Substitutions in a minibinder against EutP

The target was the ethanolamine utilization protein EutP from Eubacteriales.

Target sequence: MRKKRIMVVGPKGCGKTSLVNKINDYDGPLRRTQDTIYGKHTIDVPSAYIENAWMYKHMIALAQDAWCMVVMVDRSKRAQVYSHGFARAFQCLAVGVISKCDLPSENEEHCVRQLKTIGVQEPYFRISNEEGTGIRELIRYLFELKER

Starting binder sequence: QSIAAVIHRMLADPDIGKRLSEATGGKLSEEEANGVLVYFYALYLGEDIDDPLPNQFEPKEDASEERKAMYERILRLAAEHRDTFRRVIRQYQ

Predicted starting complex, target first:
């Protein structure tokens, strides 16, 4: 059976919930958000999961229904929240997203290096929820990739 | 089917931690069994792709002593229960 969802992971405060909502609204009405894992098009992984090694089993289990995983990094911070090789443990395609790109670019190179280190290959999508930049291009790319 | 592929399938089973815990005679909690299973997944996956992968418990250089102790515990539990885990994994092949 064809996998139906995009799994979204990211550190606390990176803009994950806003992006998840926009993905789920791609072809439907705006949904009032509850803290749920499953949306129409998404698996919204709680940010605490990537910081807790004991939760990795649960992330791998959630990914079984995902054809793609969006891995977010926060350009406003230098935090490294993913383990080395993180993306290699998942069997779906990984897409890298650098959030908060309306802020100064001093952390841009660090974000790119982090994505490479955890096993996510280019292209990387730069977005800003505050300015709304890059989000439409990312969502179009994801849904076009699904149709291949 | 590779061992990593079998473990990947086992990780989707919501009861796998309970089954592995029971297979150890209760010596591992469900949480510990889940952690050790993911450790073996990373190990066998690294063999399949010919690229050793750090597991999810591997601490960074500046990690707390508690984080380092957790990793040492997982390594010990994996070594101690390897045969039991291999036996259960074979049942899923």
């Amino acid at each position: 059976m064809r996998k139906k969802r995009i799994m979204v992971v990211g550190p606390k405060g990176c803009g994950k919930t806003s992006l998840v909502n926009k993905i789920n609204d791609y072809d439907g009405p705006l949904r009032r958000t509850q803290d749920t894992i499953y949306g129409k098009h998404t698996i919204d992984v709680p940010s605490a999961y990537i910081e807790n090694a004991w939760m990795y089993k649960h992330m791998i289990a959630l990914a079984q229904d995902a054809w793609c995983m969006v891995v977010m990094v926060d350009r406003s911070k230098r935090a490294q929240v993913y383990s080395h090789g993180f993306a290699r443990a998942f069997q779906c395609l990984a897409v890298g997203v650098i959030s908060k790109c309306d802020l100064p670019s001093e952390n841009e190179e660090h974000c790119v290096r982090q994505l490479k280190t955890i096993g996510v290959q280019e292209p990387y999508f730069r977005i800003s929820n505050e300015e709304g930049t890059g989000i439409r291009e990312l969502i179009r790319y994801l849904f076009e990739l699904k149709e291949r | 089917q590779s061992i990593a592929a079998v473990i990947h399938r086992m990780l989707a089973d919501p009861d796998i931690g309970k089954r592995l815990s029971e297979a150890t005679g209760g010596k591992l909690s469900e949480e510990e069994a889940n952690g050790v299973l993911v450790y073996f997944y990373a190990l066998y996956l690294g063999e399949d792709i010919d690229d050793p992968l750090p597991n999810q418990f591997e601490p960074k250089e500046d990690a707390s002593e508690e984080r380092k102790a957790m990793y040492e515990r997982i390594l010990r539990l994996a070594a101690e229960h390897r045969d039991t885990f291999r036996r259960v994994i074979r049942q899923y092949q």

All structures and effects on binding described here came from computation, and none was measured.

Design 1. Leu11 to Tyr replaced a residue in the binder's first helix that lay against target Lys57 and Ile60 and hydrogen-bonded to Lys57 through its backbone. Predicted binding was greatly reduced. No reliable bound arrangement emerged, so the tyrosine's contacts could not be read, but this spot may suit leucine's compact, nonpolar shape better than a long, polar-tipped ring.

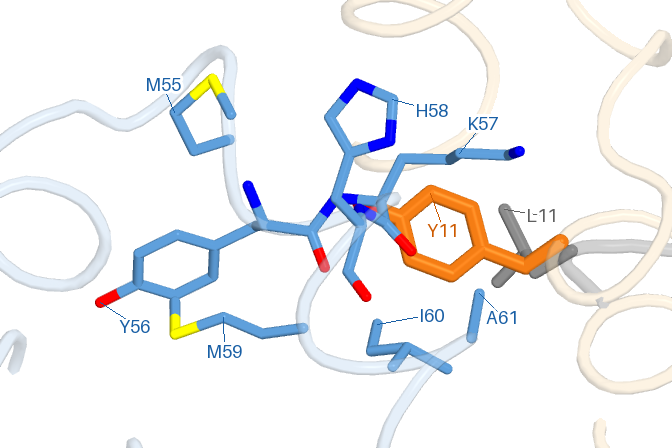
Leu11 to Tyr, laid onto the baseline pose beside target Lys57 and Ile60, with the old side chain gray, the new one orange and target residues blue. Dashes in these pictures mark polar contacts in a single prediction; some don't hold up in repeat predictions, and the text doesn't count them.

Design 2. Gly35 to Met and Tyr41 to Leu were made together in the binder's third helix. The glycine had only grazed target Trp54, whereas the tyrosine rested on target Ile60 and Ala89 and hydrogen-bonded to the Ala89 backbone. The pair came out far behind in the prediction, and the binder could not be placed with confidence. Leucine cannot make that side-chain hydrogen bond, and methionine needs room that glycine does not, so either could have been responsible.

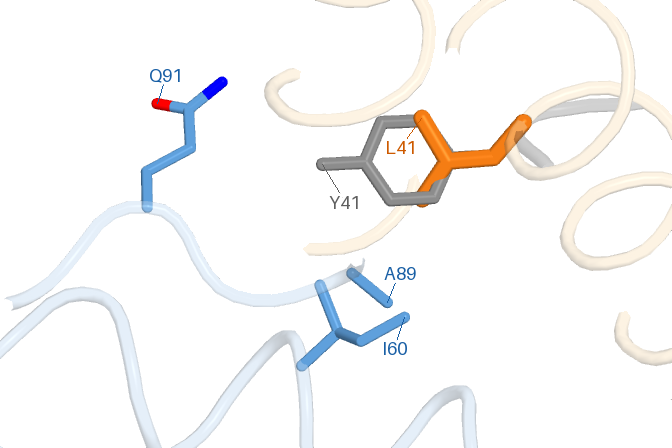
Tyr41 to Leu, laid onto the baseline pose near target Ile60, Ala89 and Gln91.

Design 3. Arg67 to Trp, in the fourth helix, changed a residue that just brushed target Ala53. Predicted binding fell sharply, again leaving no trustworthy pose. So slight an original contact does not explain the loss.

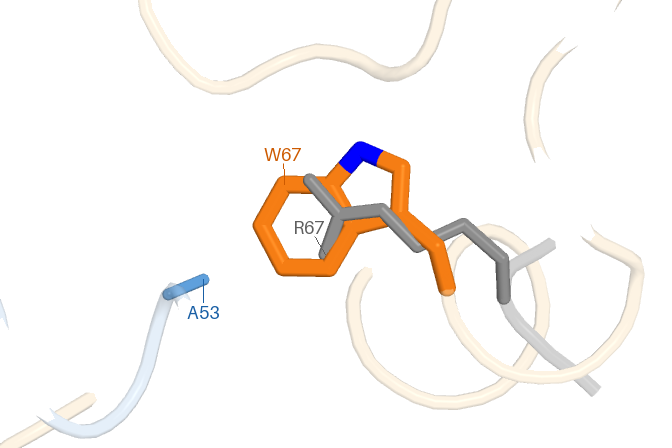
Arg67 to Trp, laid onto the baseline pose next to target Ala53.

Design 4. Pro14 to Leu and Leu53 to Phe altered two binder loops, where the proline skimmed target Lys57 and the leucine leaned on target Arg88. This design came out behind in the prediction. Leu14 remained marginal, Phe53 found no lasting partner, and the binder shifted. Among other changes, binder Pro54 left target His84, and binder Phe57 traded target Trp54 for Tyr56. The new seating may have been less favorable, but neither substitution could be singled out.

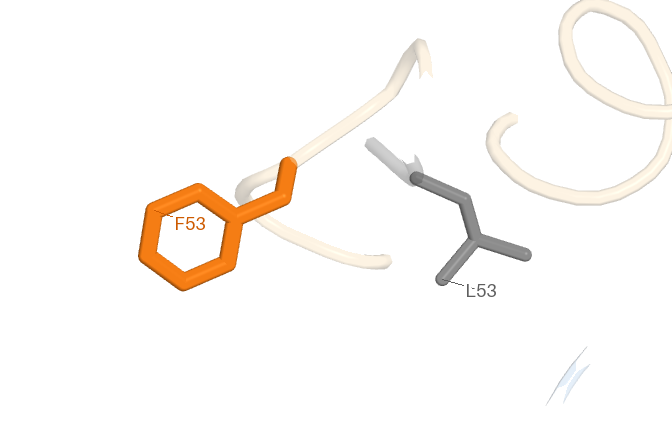
Leu53 to Phe, with the old binder laid onto the new pose and no target residue close enough to draw.

Design 5. Met70 to Gln changed a fourth-helix residue that sat against target Trp54. Predicted binding improved, and this design became the baseline. Glutamine kept the Trp54 contact and added hydrogen bonds to target Asn52 and the backbone of target Ala53. Being similar in length to methionine, it could probably cover the same ring while its amide satisfied nearby polar groups. The binder's central loop also resettled, with Ile49 meeting target Arg88, Leu53 moving to target His84, and the Gln56 backbone bonding to target Ser83.

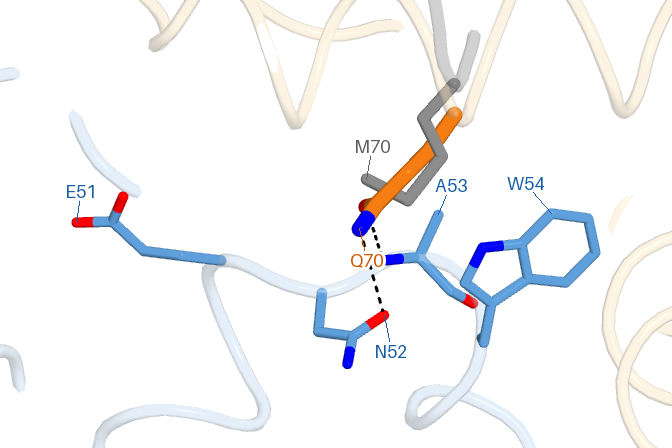
Met70 to Gln, with the old binder laid onto the new pose, by target Asn52, Ala53 and Trp54.

Design 6. Arg67 to Pro was combined with Arg73 to Asn, both in the fourth helix. In the new baseline, Arg67 hydrogen-bonded to the backbone of target Ile50, and Arg73 lay on target Trp54. The prediction put this design far behind. Neither replacement kept a consistent contact, and the central loop lost its hold on target Ser83 and His84. Both new side chains were probably too short to reach, and proline may also have disturbed the helix.

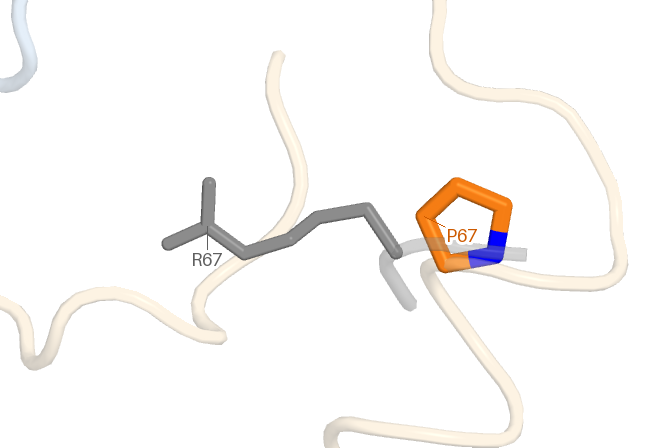
Arg67 to Pro, with the old binder laid onto the new pose and no target residue near enough to show.

Design 7. Arg67 to Glu, made alone, reversed the charge of the side chain that bonded to the target's Ile50 backbone. Predicted binding was reduced. The glutamate sat close to target Glu51, and binder Leu53 and Lys60 both came off target His84. Charge repulsion probably contributed, although the setbacks with uncharged replacements suggested that arginine's reach and hydrogen-bond donors also mattered.

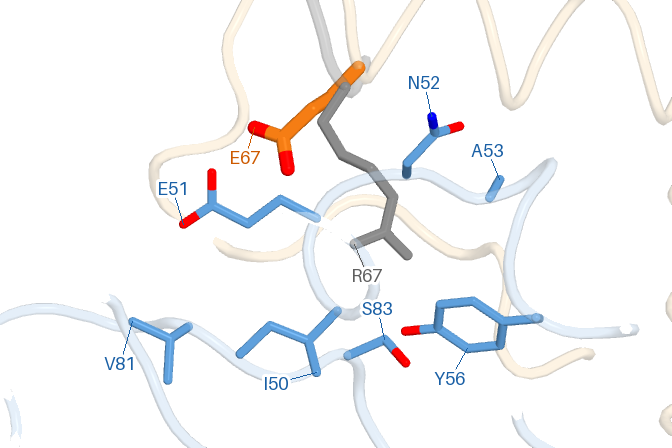
Arg67 to Glu, near target Ile50, Glu51 and Ala53.

Design 8. Glu32 to Gly, in the third helix, was paired with Gln56 to Asn, in the central loop. The glutamate had rested on target Trp54, while the glutamine touched target Gly85 and bonded through its backbone to target Ser83. A large drop in predicted binding followed. Both new residues made only glancing contact with their former partners. Shortening two side chains may have loosened both patches, and glycine also tends to destabilize helices, but their shares could not be separated.

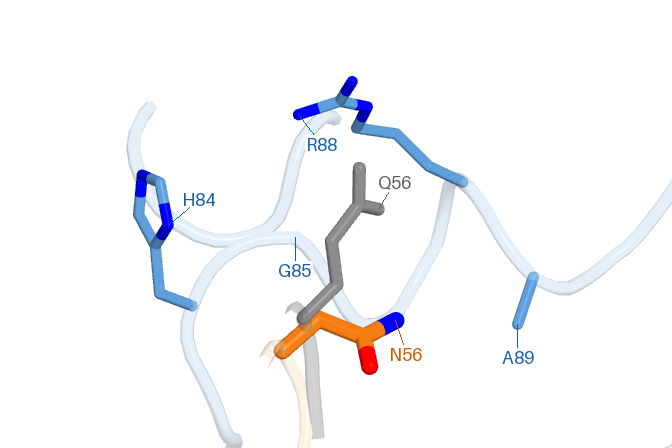
Gln56 to Asn, beside target His84, Gly85 and Arg88.

Design 9. Ala42 to Tyr enlarged a third-helix residue that had no regular contact with the target. It came out ahead in the prediction and was carried forward with Gln70. The new ring settled on target Ala89, which binder Tyr41 already touched. It likely covered nonpolar surface that alanine was too small to reach.

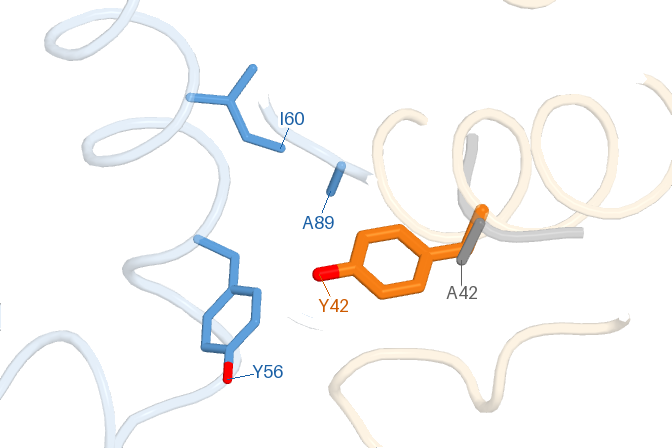
Ala42 to Tyr, with target Tyr56, Ile60 and Ala89.

Design 10. Gln56 to Asn was now made alone, in a baseline where the glutamine had no persistent target contact. Predicted binding was much reduced. Yet the asparagine lay against target His84 and Gly85, with hydrogen bonds to Ser83 and the Gly85 backbone, so the contacts did not account for the result. Both designs containing it had fared badly, perhaps because asparagine favored a different loop shape.

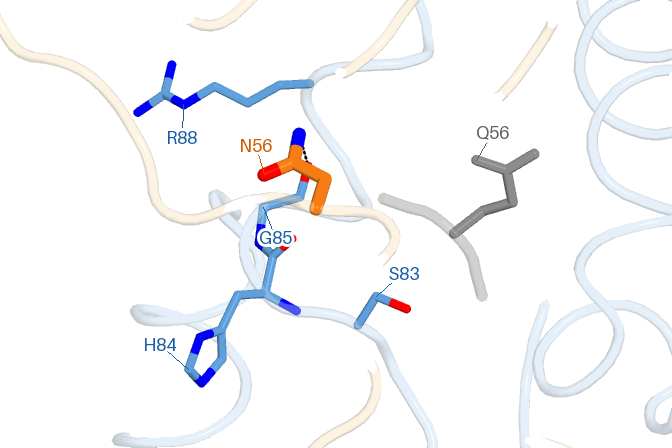
Gln56 to Asn, with the old binder laid onto the new pose, alongside target Ser83, His84 and Gly85.

Design 11. Arg73 to Asn, also on its own, shortened a side chain that by now only brushed target Trp54. The design fell behind the baseline in the prediction. Asparagine made the same faint contact, leaving no visible explanation, though the lost positive charge or asparagine's weaker preference for helices could have mattered.

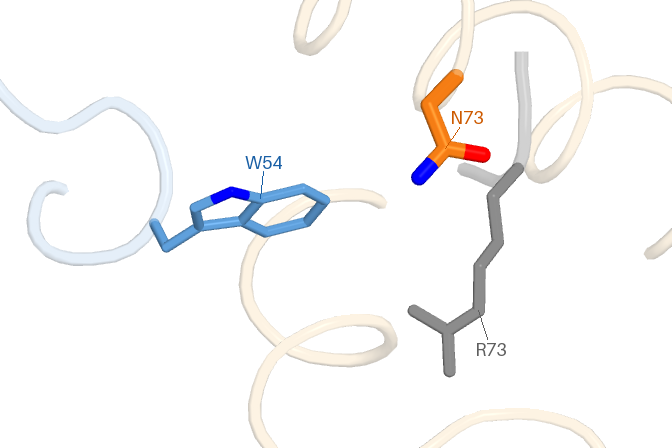
Arg73 to Asn, next to target Trp54.

Design 12. Leu11 to Lys and Glu31 to Gln changed, respectively, the residue lying on target Lys57 and Ile60 and a third-helix residue lying on target Trp54. Predicted binding dropped steeply, and no dependable pose was found. A positive charge beside target Lys57 was a plausible cause, and the tyrosine result had also pointed to a preference for leucine here. A contribution from Gln31 could not be excluded.

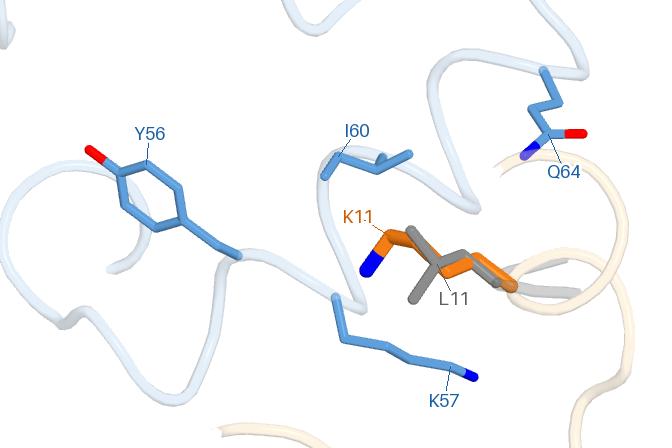
Leu11 to Lys, laid onto the baseline pose near target Lys57, Ile60 and Gln64.

Design 13. Asn34 to Asp put a negative charge on a third-helix residue that touched target Lys57. This came out well behind in the prediction, by a large margin. Aspartate still touched the lysine but formed no salt bridge, while binder Asp13 lost its backbone hydrogen bond to that lysine and binder Ile49 left target Arg88. The carboxylate may have been partly shielded from water without a compensating interaction.

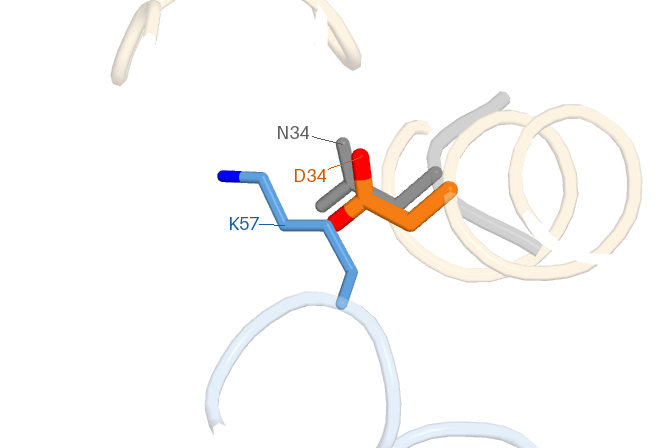
Asn34 to Asp, against target Lys57.

Design 14. Leu53 to Lys replaced a central-loop residue then resting on target His84. Predicted binding was essentially unchanged, and the baseline was kept. Lysine made no stable contact, which suggested that the leucine's contact had contributed little and that its loss alone was unlikely to explain design 4.

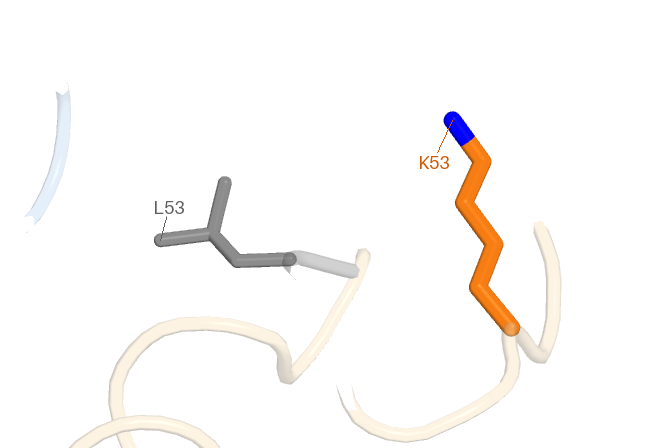
Leu53 to Lys, with the old binder laid onto the new pose and no target residue within drawing range.

Design 15. Glu58 to Arg and Lys60 to Ala were made together in the central loop. The glutamate had no settled contact, and the lysine skimmed target Gln80. Predicted binding improved, and both substitutions were kept. The backbones of binder Arg58 and Phe57 now hydrogen-bonded to the backbone of target His84, and Ala60 fitted against Gln80. Since the new bonds used the binder's main chain, the gain probably reflected a better-seated loop, though neither substitution was tested alone.

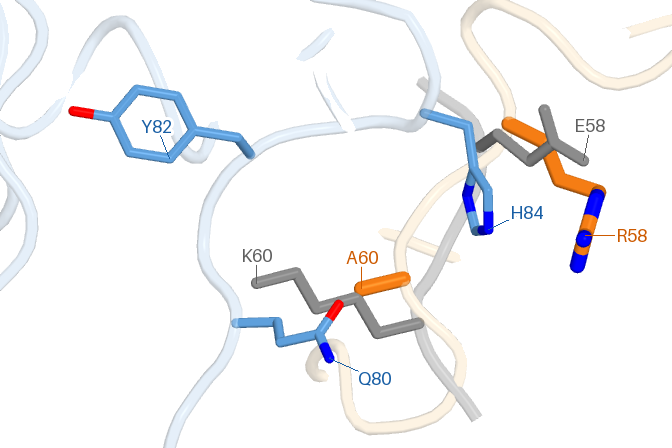
Glu58 to Arg and Lys60 to Ala, with the old binder laid onto the new pose, by target Gln80, Tyr82 and His84.

Design 15 was the best overall, carrying Ala42 to Tyr, Glu58 to Arg, Lys60 to Ala and Met70 to Gln. Its predicted binding was far better than the starting binder's, and its interface was modelled with confidence.

Final binder sequence: QSIAAVIHRMLADPDIGKRLSEATGGKLSEEEANGVLVYFYYLYLGEDIDDPLPNQFRPAEDASEERKAQYERILRLAAEHRDTFRRVIRQYQ

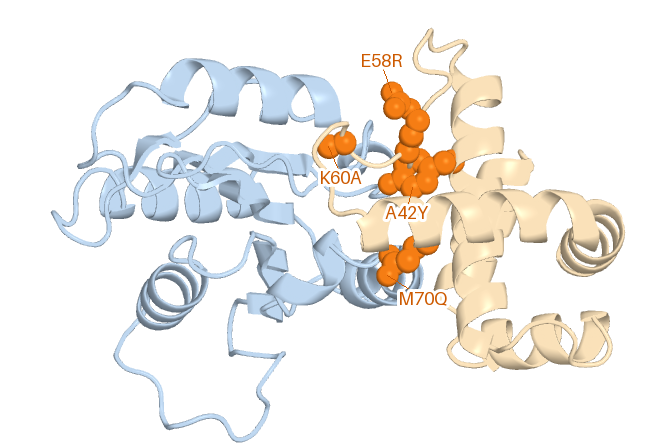
The final complex, with the target pale blue, the binder pale orange and the side chains that differ from the start as orange spheres.

Against this target, the predictions favored binder Leu11 on target Lys57 and Ile60, with a neutral Asn34 alongside. They favored tyrosines at binder positions 41 and 42 over target Ala89, which in the final model bonded to the backbones of target Ala89 and Phe86, respectively. Around target Ala53 and Trp54, they preferred long polar side chains, namely binder Gln70, Arg67 and Arg73. The central loop did best with Gln56 retained, the Arg58 and Ala60 pair in place, and its backbone meeting target His84. Binder His8 at target Gln64 and the salt bridge from binder Asp51 to target Arg88 appeared in both the first and final models but were never varied.

The predictions disfavored tyrosine and possibly lysine at binder position 11, aspartate at 34, tryptophan or glutamate at 67, and asparagine at 56 or 73, even when that asparagine added contacts, as it did once at 56.